# Minibinder interface with a Sphingomonadales MarR family regulator

Target, a MarR family transcriptional regulator: MTQAAPNLDDLIANPEGPLAQFLCFSVYSTGLAFNRLYKPLLDRLGLTYLQYITLIALSRRDDQTVKELGEALFLESNTLTPLLKRLEASNLLTRRRDTADERVVRLALTAQGREVLREARCVPGEVLEATGMAVEELIALNDQLKVLRGNLQAGAR

Starting binder, 66 residues: DLRAALRSDDSAARKAAAFSLKEGGFDPDEVEELLDVIEDDDDPDIKAVRRYLRRTLREERERRRR

Predicted complex (target, then binder):
């Protein structure tokens, strides 16, 4: 049997694979599965996943700083800066220097950025359907993941 | 129309709409407005969304005061 790189369909069909009970891999592979689910949904909108969650974050907290956004998205400057430049070039957000401290850059959604998010409103429902889980179960899972991630981050310093 | 979906007789449609309100790109004012639509819904999934969103809105207001 030729050993090809596993794909999502193979993993789902064989839940007892060699890493099935390895927690670290379960989290990692779940993230891969989400990314593969989102990709066709977001391609229709012309967005990558990182662009999408950036716009979501700004819709929830407008006028935040680049530093605050990086912390919220768990992204370093070298990933975040090119991402923001692309979104600005597409007229989905604006960047401006803070009036009190010129080293601080603040971000705001444009009207077009908000319109893209309105066009994306069906995405979460399609994702929910694909999970096959109750909303209450997903919320509980998310709360446990936040605790785990916070503990892992504290241990890493 | 999300407001109409939140009032649907179809439970699956209401749950998908509530999840969209939770996960989508809605600003806090939109969220507050649409939370009124689901105020009295007894579905466990919708109750969970409502509690989550109210907690999130309260935390954001407290953050703005700092």
């Amino acid at each position: 049997m030729t050993q090809a790189a596993p794909n999502l369909d193979d993993l789902i069909a064989n839940p007892e694979g060699p890493l099935a009970q390895f927690l670290c891999f379960s989290v990692y592979s779940t993230g891969l599965a989400f990314n593969r689910l989102y990709k066709p949904l977001l391609d229709r909108l012309g967005l990558t996943y990182l662009q999408y969650i950036t716009l979501i974050a700004l819709s929830r907290r407008d006028d935040q700083t680049v530093k605050e956004l990086g912390e919220a998205l768990f992204l370093e400057s070298n990933t975040l800066t090119p991402l923001l430049k692309r979104l600005e070039a597409s007229n989905l957000l604006t960047r401006r220097r803070d009036t009190a401290d010129e080293r601080v850059v603040r971000l705001a959604l444009t009207a077009q950025g908000r319109e893209v998010l309105r066009e994306a409103r069906c995405v979460p429902g399609e994702v929910l359907e694909a999970t096959g889980m109750a909303v209450e179960e997903l919320i509980a899972l998310n709360d446990q993941l936040k605790v785990l991630r916070g503990n892992l981050q504290a241990g890493a310093r | 129309d999300l407001r109409a979906a939140l009032r649907s007789d179809d439970s699956a449609a209401r749950k998908a709409a509530a999840f969209s309100l939770k996960e989508g790109g809605f600003d806090p004012d939109e969220v507050e407005e649409l939370l009124d639509v689901i105020e009295d819904d007894d579905d466990p999934d919708i109750k969970a969304v409502r509690r989550y969103l109210r907690r999130t809105l309260r935390e954001e207001r407290e953050r703005r005061r700092r």

The largely helical target site has a nonpolar patch (P124, L128, V135, L138, I139), basic residues (R60, R61, R121) and acidic ones (E129, E136, D143). The binder meets it with helices 2 to 4 and a loop. All structures and effects here come from computation, not experiment. Each mutant is compared with the parent sequence, meaning the best design up to that point.

## Helix 4 and the loop after helix 2

If you make D27S and P44R in this binder, predicted binding goes down. Binder R44, in helix 4, forms a salt bridge with target E136, which the proline only grazed. Binder S27, in the loop, loses a faint contact with target R114. These contacts do not explain the decline.

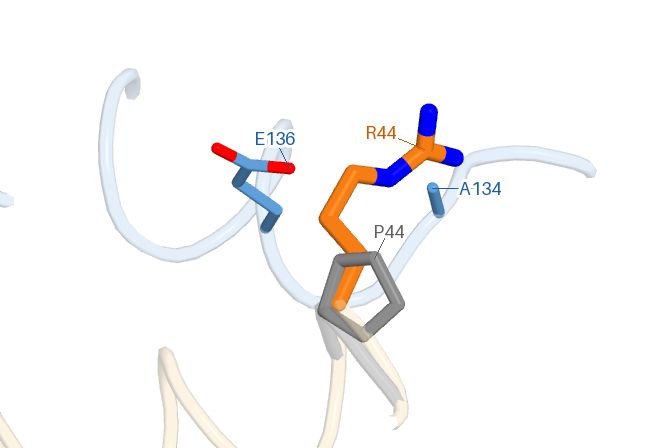
P44R near target A134 and E136, with the old side chain gray, the new one orange and target residues blue. Only one of the repeated predictions is pictured each time, with dashes for its possible hydrogen bonds; some don't hold up in repeat predictions, and the text doesn't count them.

When introduced together, F19L, F26W and V49L severely impair predicted binding, and no reliable pose emerges. In the parent, binder F19 in helix 2 rests on target P124, L128, V135 and L138, while binder F26 lies against target R121 and binder V49 is peripheral. Leucine may cover the nonpolar patch less well than an aromatic ring.

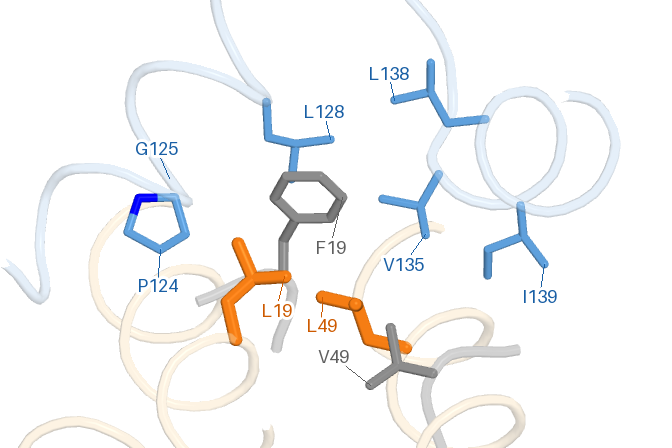
F19L and V49L with target P124, L128, V135, L138 and I139.

The E23Q/D27S mutant is seemingly a much weaker binder in the model, which cannot place it with confidence. Binder E23 had packed on target P124 and made a backbone hydrogen bond with target R60. Removing two negative charges near the target's arginines may reduce attraction.

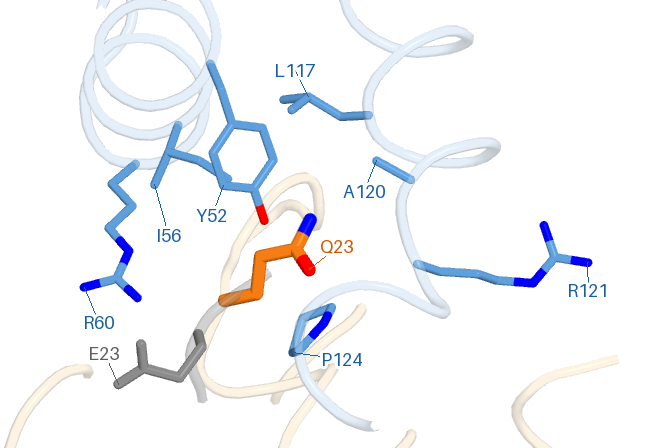
E23Q with target R60, R121 and P124.

If you make G25W, D45T and R51E, predicted binding drops sharply. Binder W25 presses on target S59, R114 and L117, where glycine made little contact. Binder T45 hydrogen-bonds to target E136 but gives up the aspartate's packing on target A134 and V135. Position 51 makes no steady contact. The pose shifts and binder F19 leaves target P124, perhaps because the loop cannot accommodate tryptophan.

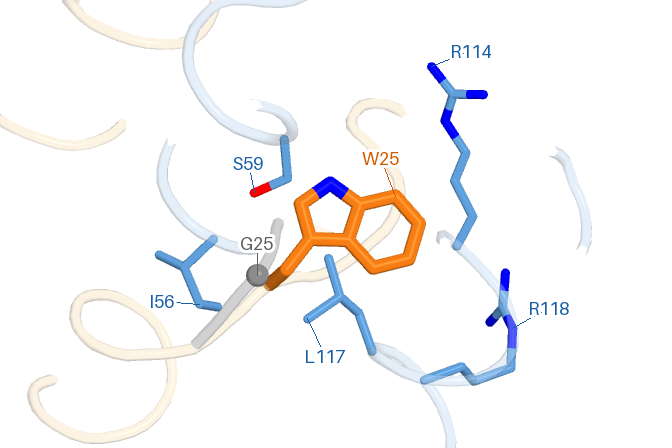
G25W with target S59, R114 and L117.

## Helices 2 to 4 and the charged residues of the site

Introducing E30R and P44H greatly impairs predicted binding and leaves the pose uncertain. Binder E30, in helix 3, had a salt bridge with target R121, so arginine could turn attraction into repulsion. The proline at 44 had little contact to lose.

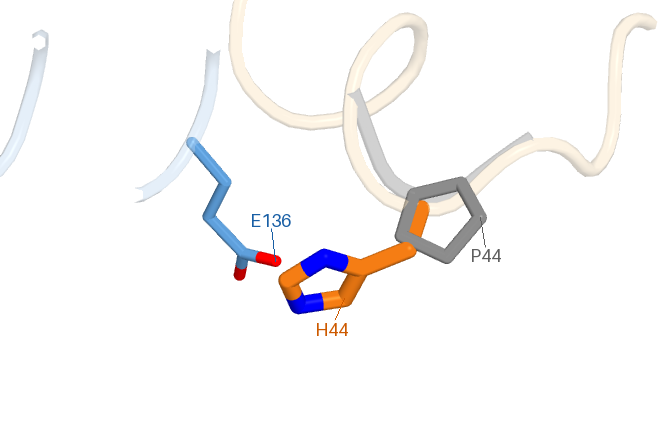
P44H beside target E136, overlaid on the parent's pose.

The A48R/R51D/E60M mutant also appears far weaker when modelled, with no dependable pose. All three mutations lie in helix 4. Arginine may crowd the spot where binder A48 packed on target E136, and methionine cannot replace binder E60's salt bridge with target R61.

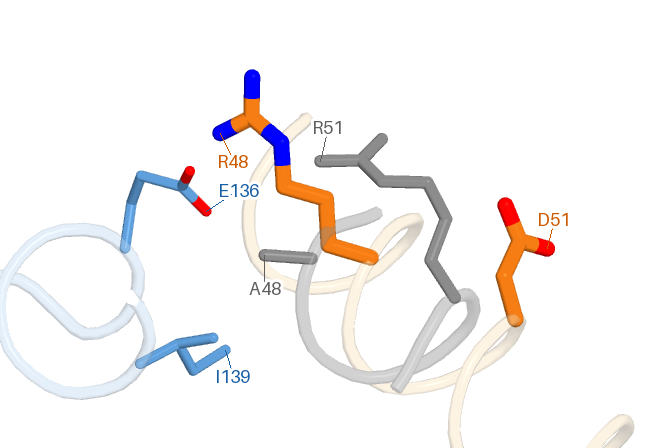
A48R and R51D near target E136 and I139.

If you make A16R, E23A and E60K, predicted binding falls steeply. Binder R16 gains a salt bridge with target E129, and binder A23 keeps the glutamate's contacts. Binder K60, however, loses the bridge to target R61. The pose shifts, and binder K22, G24 and P28 let go of target R60, plausibly because the added positive charge suits this basic region poorly.

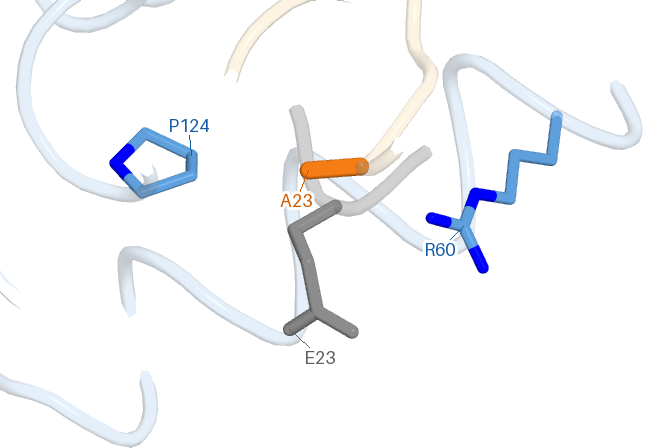
E23A with target R60 and P124.

Together, F26Q, D45V and V49A strongly impair computed binding, and no trustworthy pose is found. They remove the binder ring that lay on target R121, take away the aspartate that hydrogen-bonded to the backbone of target V135 and E136, and shrink a neighbouring side chain. Their effects cannot be separated.

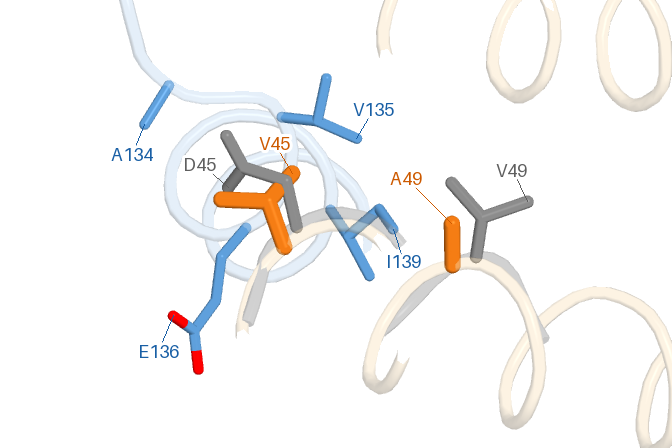
D45V and V49A with target A134, V135, E136 and I139, overlaid on the parent's pose.

The A16R/T56E mutant, modelled with the target, is seemingly a stronger binder and becomes the parent sequence. Where alanine only brushed the surface, binder R16 packs on target G125 and pairs with target E129. Binder S20 gains a hydrogen bond to the target G125 backbone, while binder E56 has no steady contact. The salt bridge is a plausible cause, though it did not rescue the earlier mutant containing A16R.

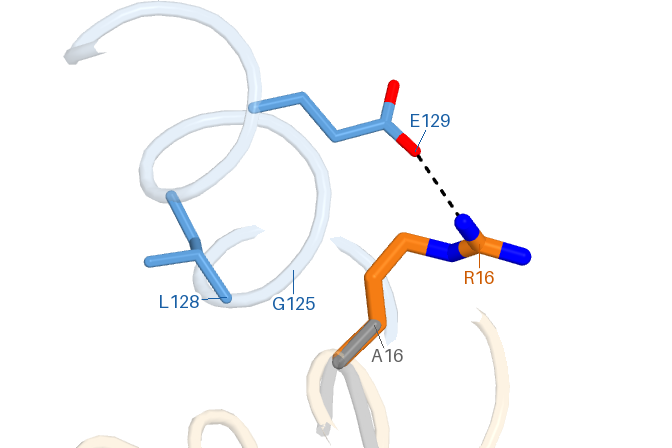
A16R with target G125, L128 and E129.

If you make D9P, E23Q and P28Y in this parent, predicted binding goes down. Binder P9 stays off the interface, and binder Y28 packs on target R60. Binder Q23 keeps its contact with target P124 but loses the backbone hydrogen bond to target R60, which binder F26 now makes. This exchange offers no clear explanation.

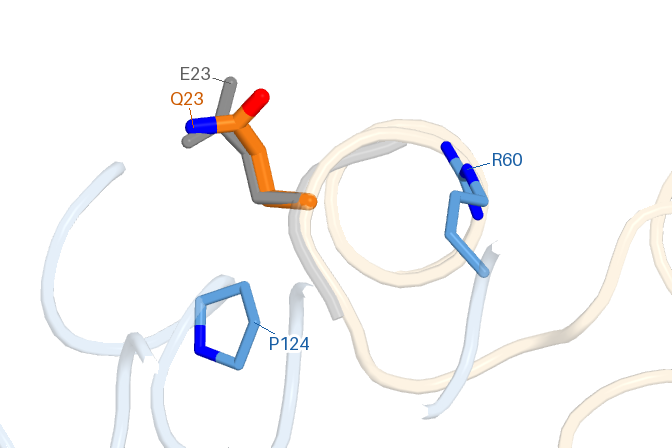
E23Q with target R60 and P124.

When introduced together, D45Q and E60T impair predicted binding. Binder Q45 still packs on target A134 and V135 but loses the hydrogen bond to the target E136 backbone. Binder T60 cannot form the salt bridge with target R61, and binder R63 stops packing there too. Both ends of helix 4 appear to loosen.

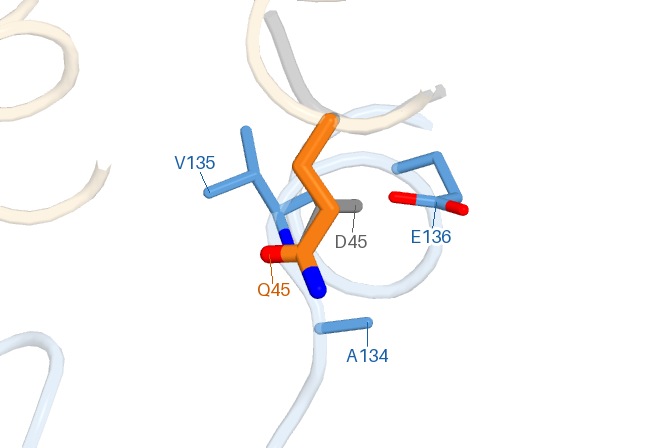
D45Q with target A134, V135 and E136.

The D27S/P44R mutant of the current parent is seemingly no different as a binder in the model, and is not kept. As before, binder R44 pairs with target E136 and binder S27 loses its slight contact with target R114. A new salt bridge evidently does not guarantee a gain.

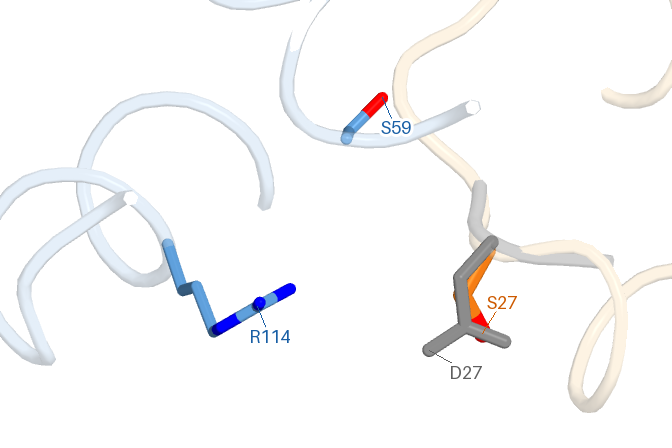
D27S with target S59 and R114.

## Around target P124, I139 and R60

If you make S20V, P28Y and Y52V, predicted binding goes up, and all three carry forward. Binder V20 gives up serine's hydrogen bonds to the backbone of target R121 and G125. Binder Y28 packs on target R60, and binder V52 settles on target I139, which the tyrosine only skimmed. Binder G25 gains a backbone hydrogen bond with target S59, and binder E56 now pairs with target R60, although binder E23 loses its bond there. The new contacts may outweigh the losses.

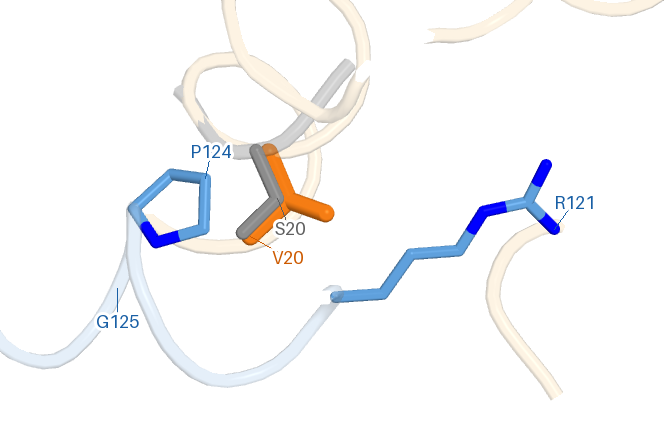
S20V with target R121, P124 and G125.

Introducing E23Y and D27E impairs predicted binding. Binder Y23 still packs on target P124, and the longer E27 reaches target R114 for a salt bridge. However, binder K22 and V52 lose their packing on target I139, with binder V49 taking over. That rearrangement may cost more than the bridge provides.

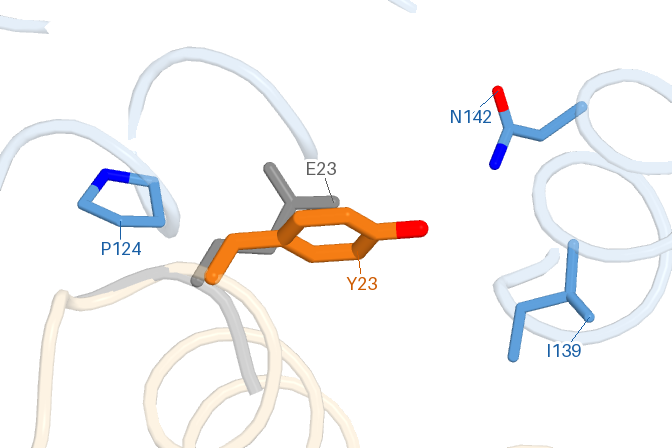
E23Y with target P124, I139 and N142.

The V49L/R63A mutant is seemingly a far weaker binder when modelled. Binder L49 packs on target V135, but binder F19, K22 and A48 lose packing on target L138, I139 and E136, respectively, as though leucine wedges the surfaces apart. Binder A63 also gives up arginine's packing on target R61.

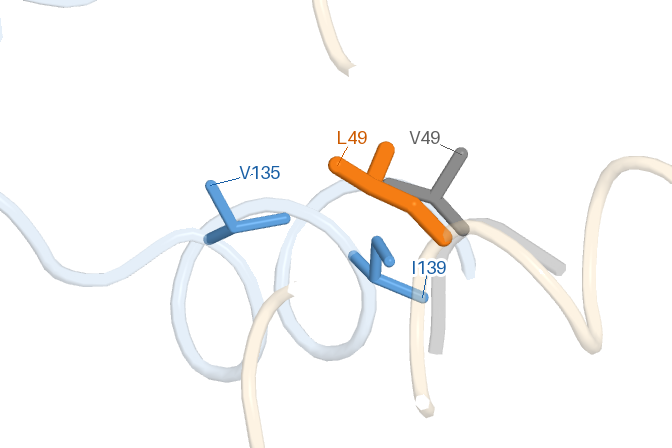
V49L with target V135 and I139.

If you make K15R and V52T, predicted binding stays put, as does the parent sequence. Binder R15, like the lysine, only skims target L128 and V135. The more polar T52 loosens the binder's contact with target I139, at no evident overall cost.

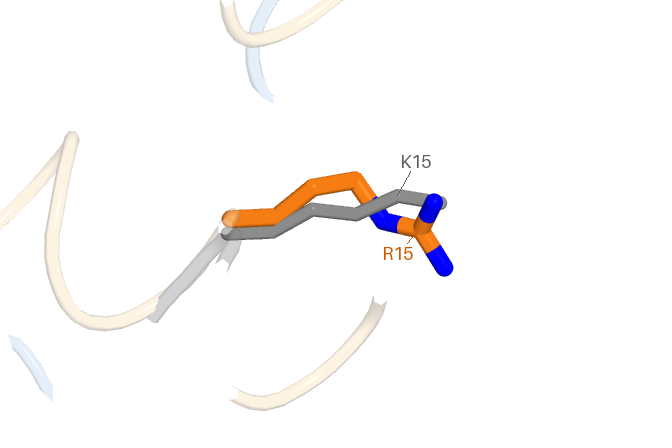
K15R, with no target residue close enough to draw.

Together, K22L, E23Q and D45S have little effect on predicted binding and are not kept. Binder L22 retains packing on target I139 and adds a backbone hydrogen bond with target R60, while binder Q23 stays on target P124. Binder S45 packs on target V135 and hydrogen-bonds to target E136, so a small polar residue can apparently stand in for aspartate.

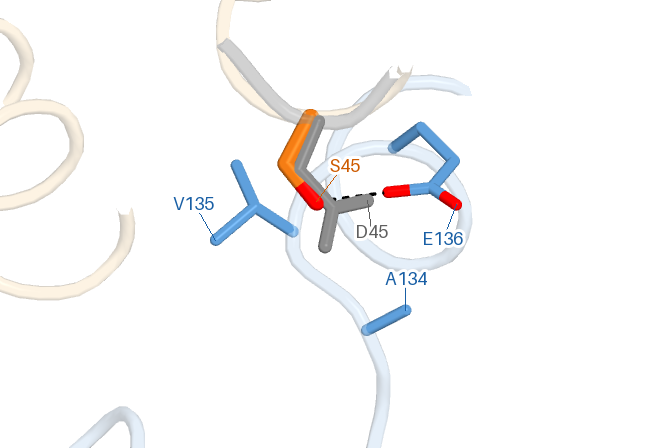
D45S with target A134, V135 and E136.

The K22L/D27S/P44R mutant, modelled with the target, is seemingly a stronger binder and becomes the parent sequence. Leucine replaces lysine with a fully nonpolar side chain against target I139. Binder R44 again pairs with target E136, and binder S27 lightly touches target S59 and R60. None of these mutations was part of a gain before, so the benefit probably depends on the combination or its background.

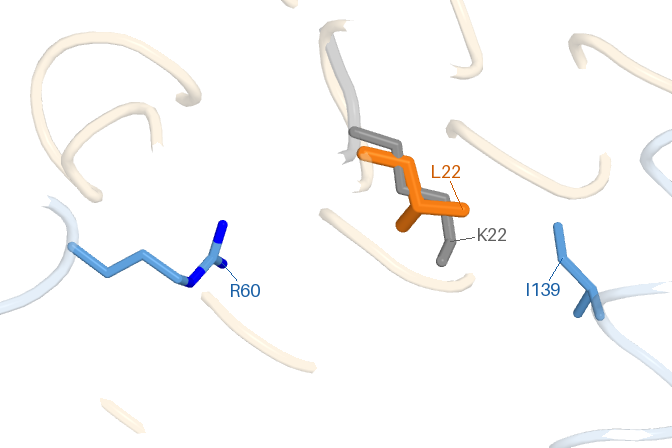
K22L with target R60 and I139.

If you make G25H, R51N and R63D, predicted binding goes down. Binder H25 hydrogen-bonds to target Y52 and packs on target I56, A120 and P124, but glycine's backbone bond with target S59 is gone. Binder N51 loses a faint contact with target I139. Binder D63 forfeits arginine's packing on target R61 and its salt bridge with target E68. These losses may outweigh the histidine's contacts.

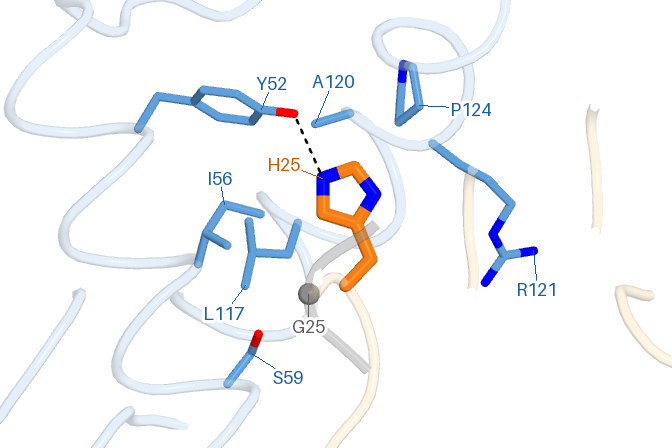
G25H with target Y52, I56, S59, A120 and P124.

## The assembled interface

The best design overall carries A16R, S20V, K22L, D27S, P28Y, P44R, Y52V and T56E. It is predicted to bind far better than the starting binder, with a confidently modelled interface.

Final binder: DLRAALRSDDSAARKRAAFVLLEGGFSYDEVEELLDVIEDDDDRDIKAVRRVLRRELREERERRRR

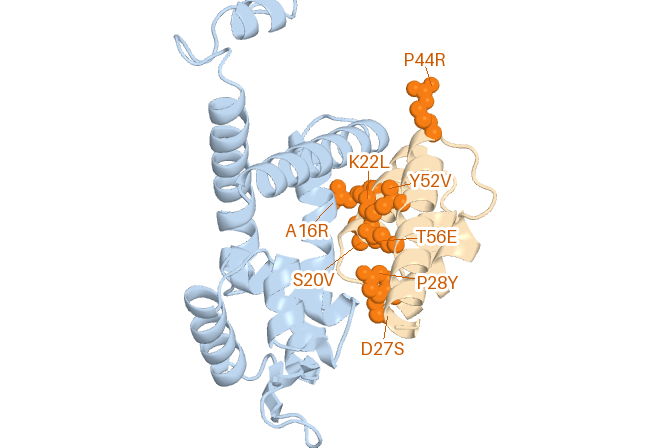
The whole final complex, with the target pale blue, the binder pale orange and the mutated side chains as orange spheres.

The predictions favor a nonpolar centre, with binder F19 on target P124, L128, V135 and L138, and binder L22 and V52 on target I139. Around it they favor matched charges: binder R16, R44 and R55 facing target E129, E136 and D143, binder E56 and E60 facing target R60 and R61, and binder R63 facing target E68. An aromatic residue at binder position 28 suits target R60, and a short polar one at 45, aspartate or serine, suits the turn at target V135 and E136.

Because mutations came in groups, the warnings are inferences. The predictions disfavor bulky replacements for binder G25, leucine at 49, and removal of binder F19, F26, E60 or R63. They also argue against adding positive charge opposite target R61 or R121, and against new contacts that come at the expense of the central packing.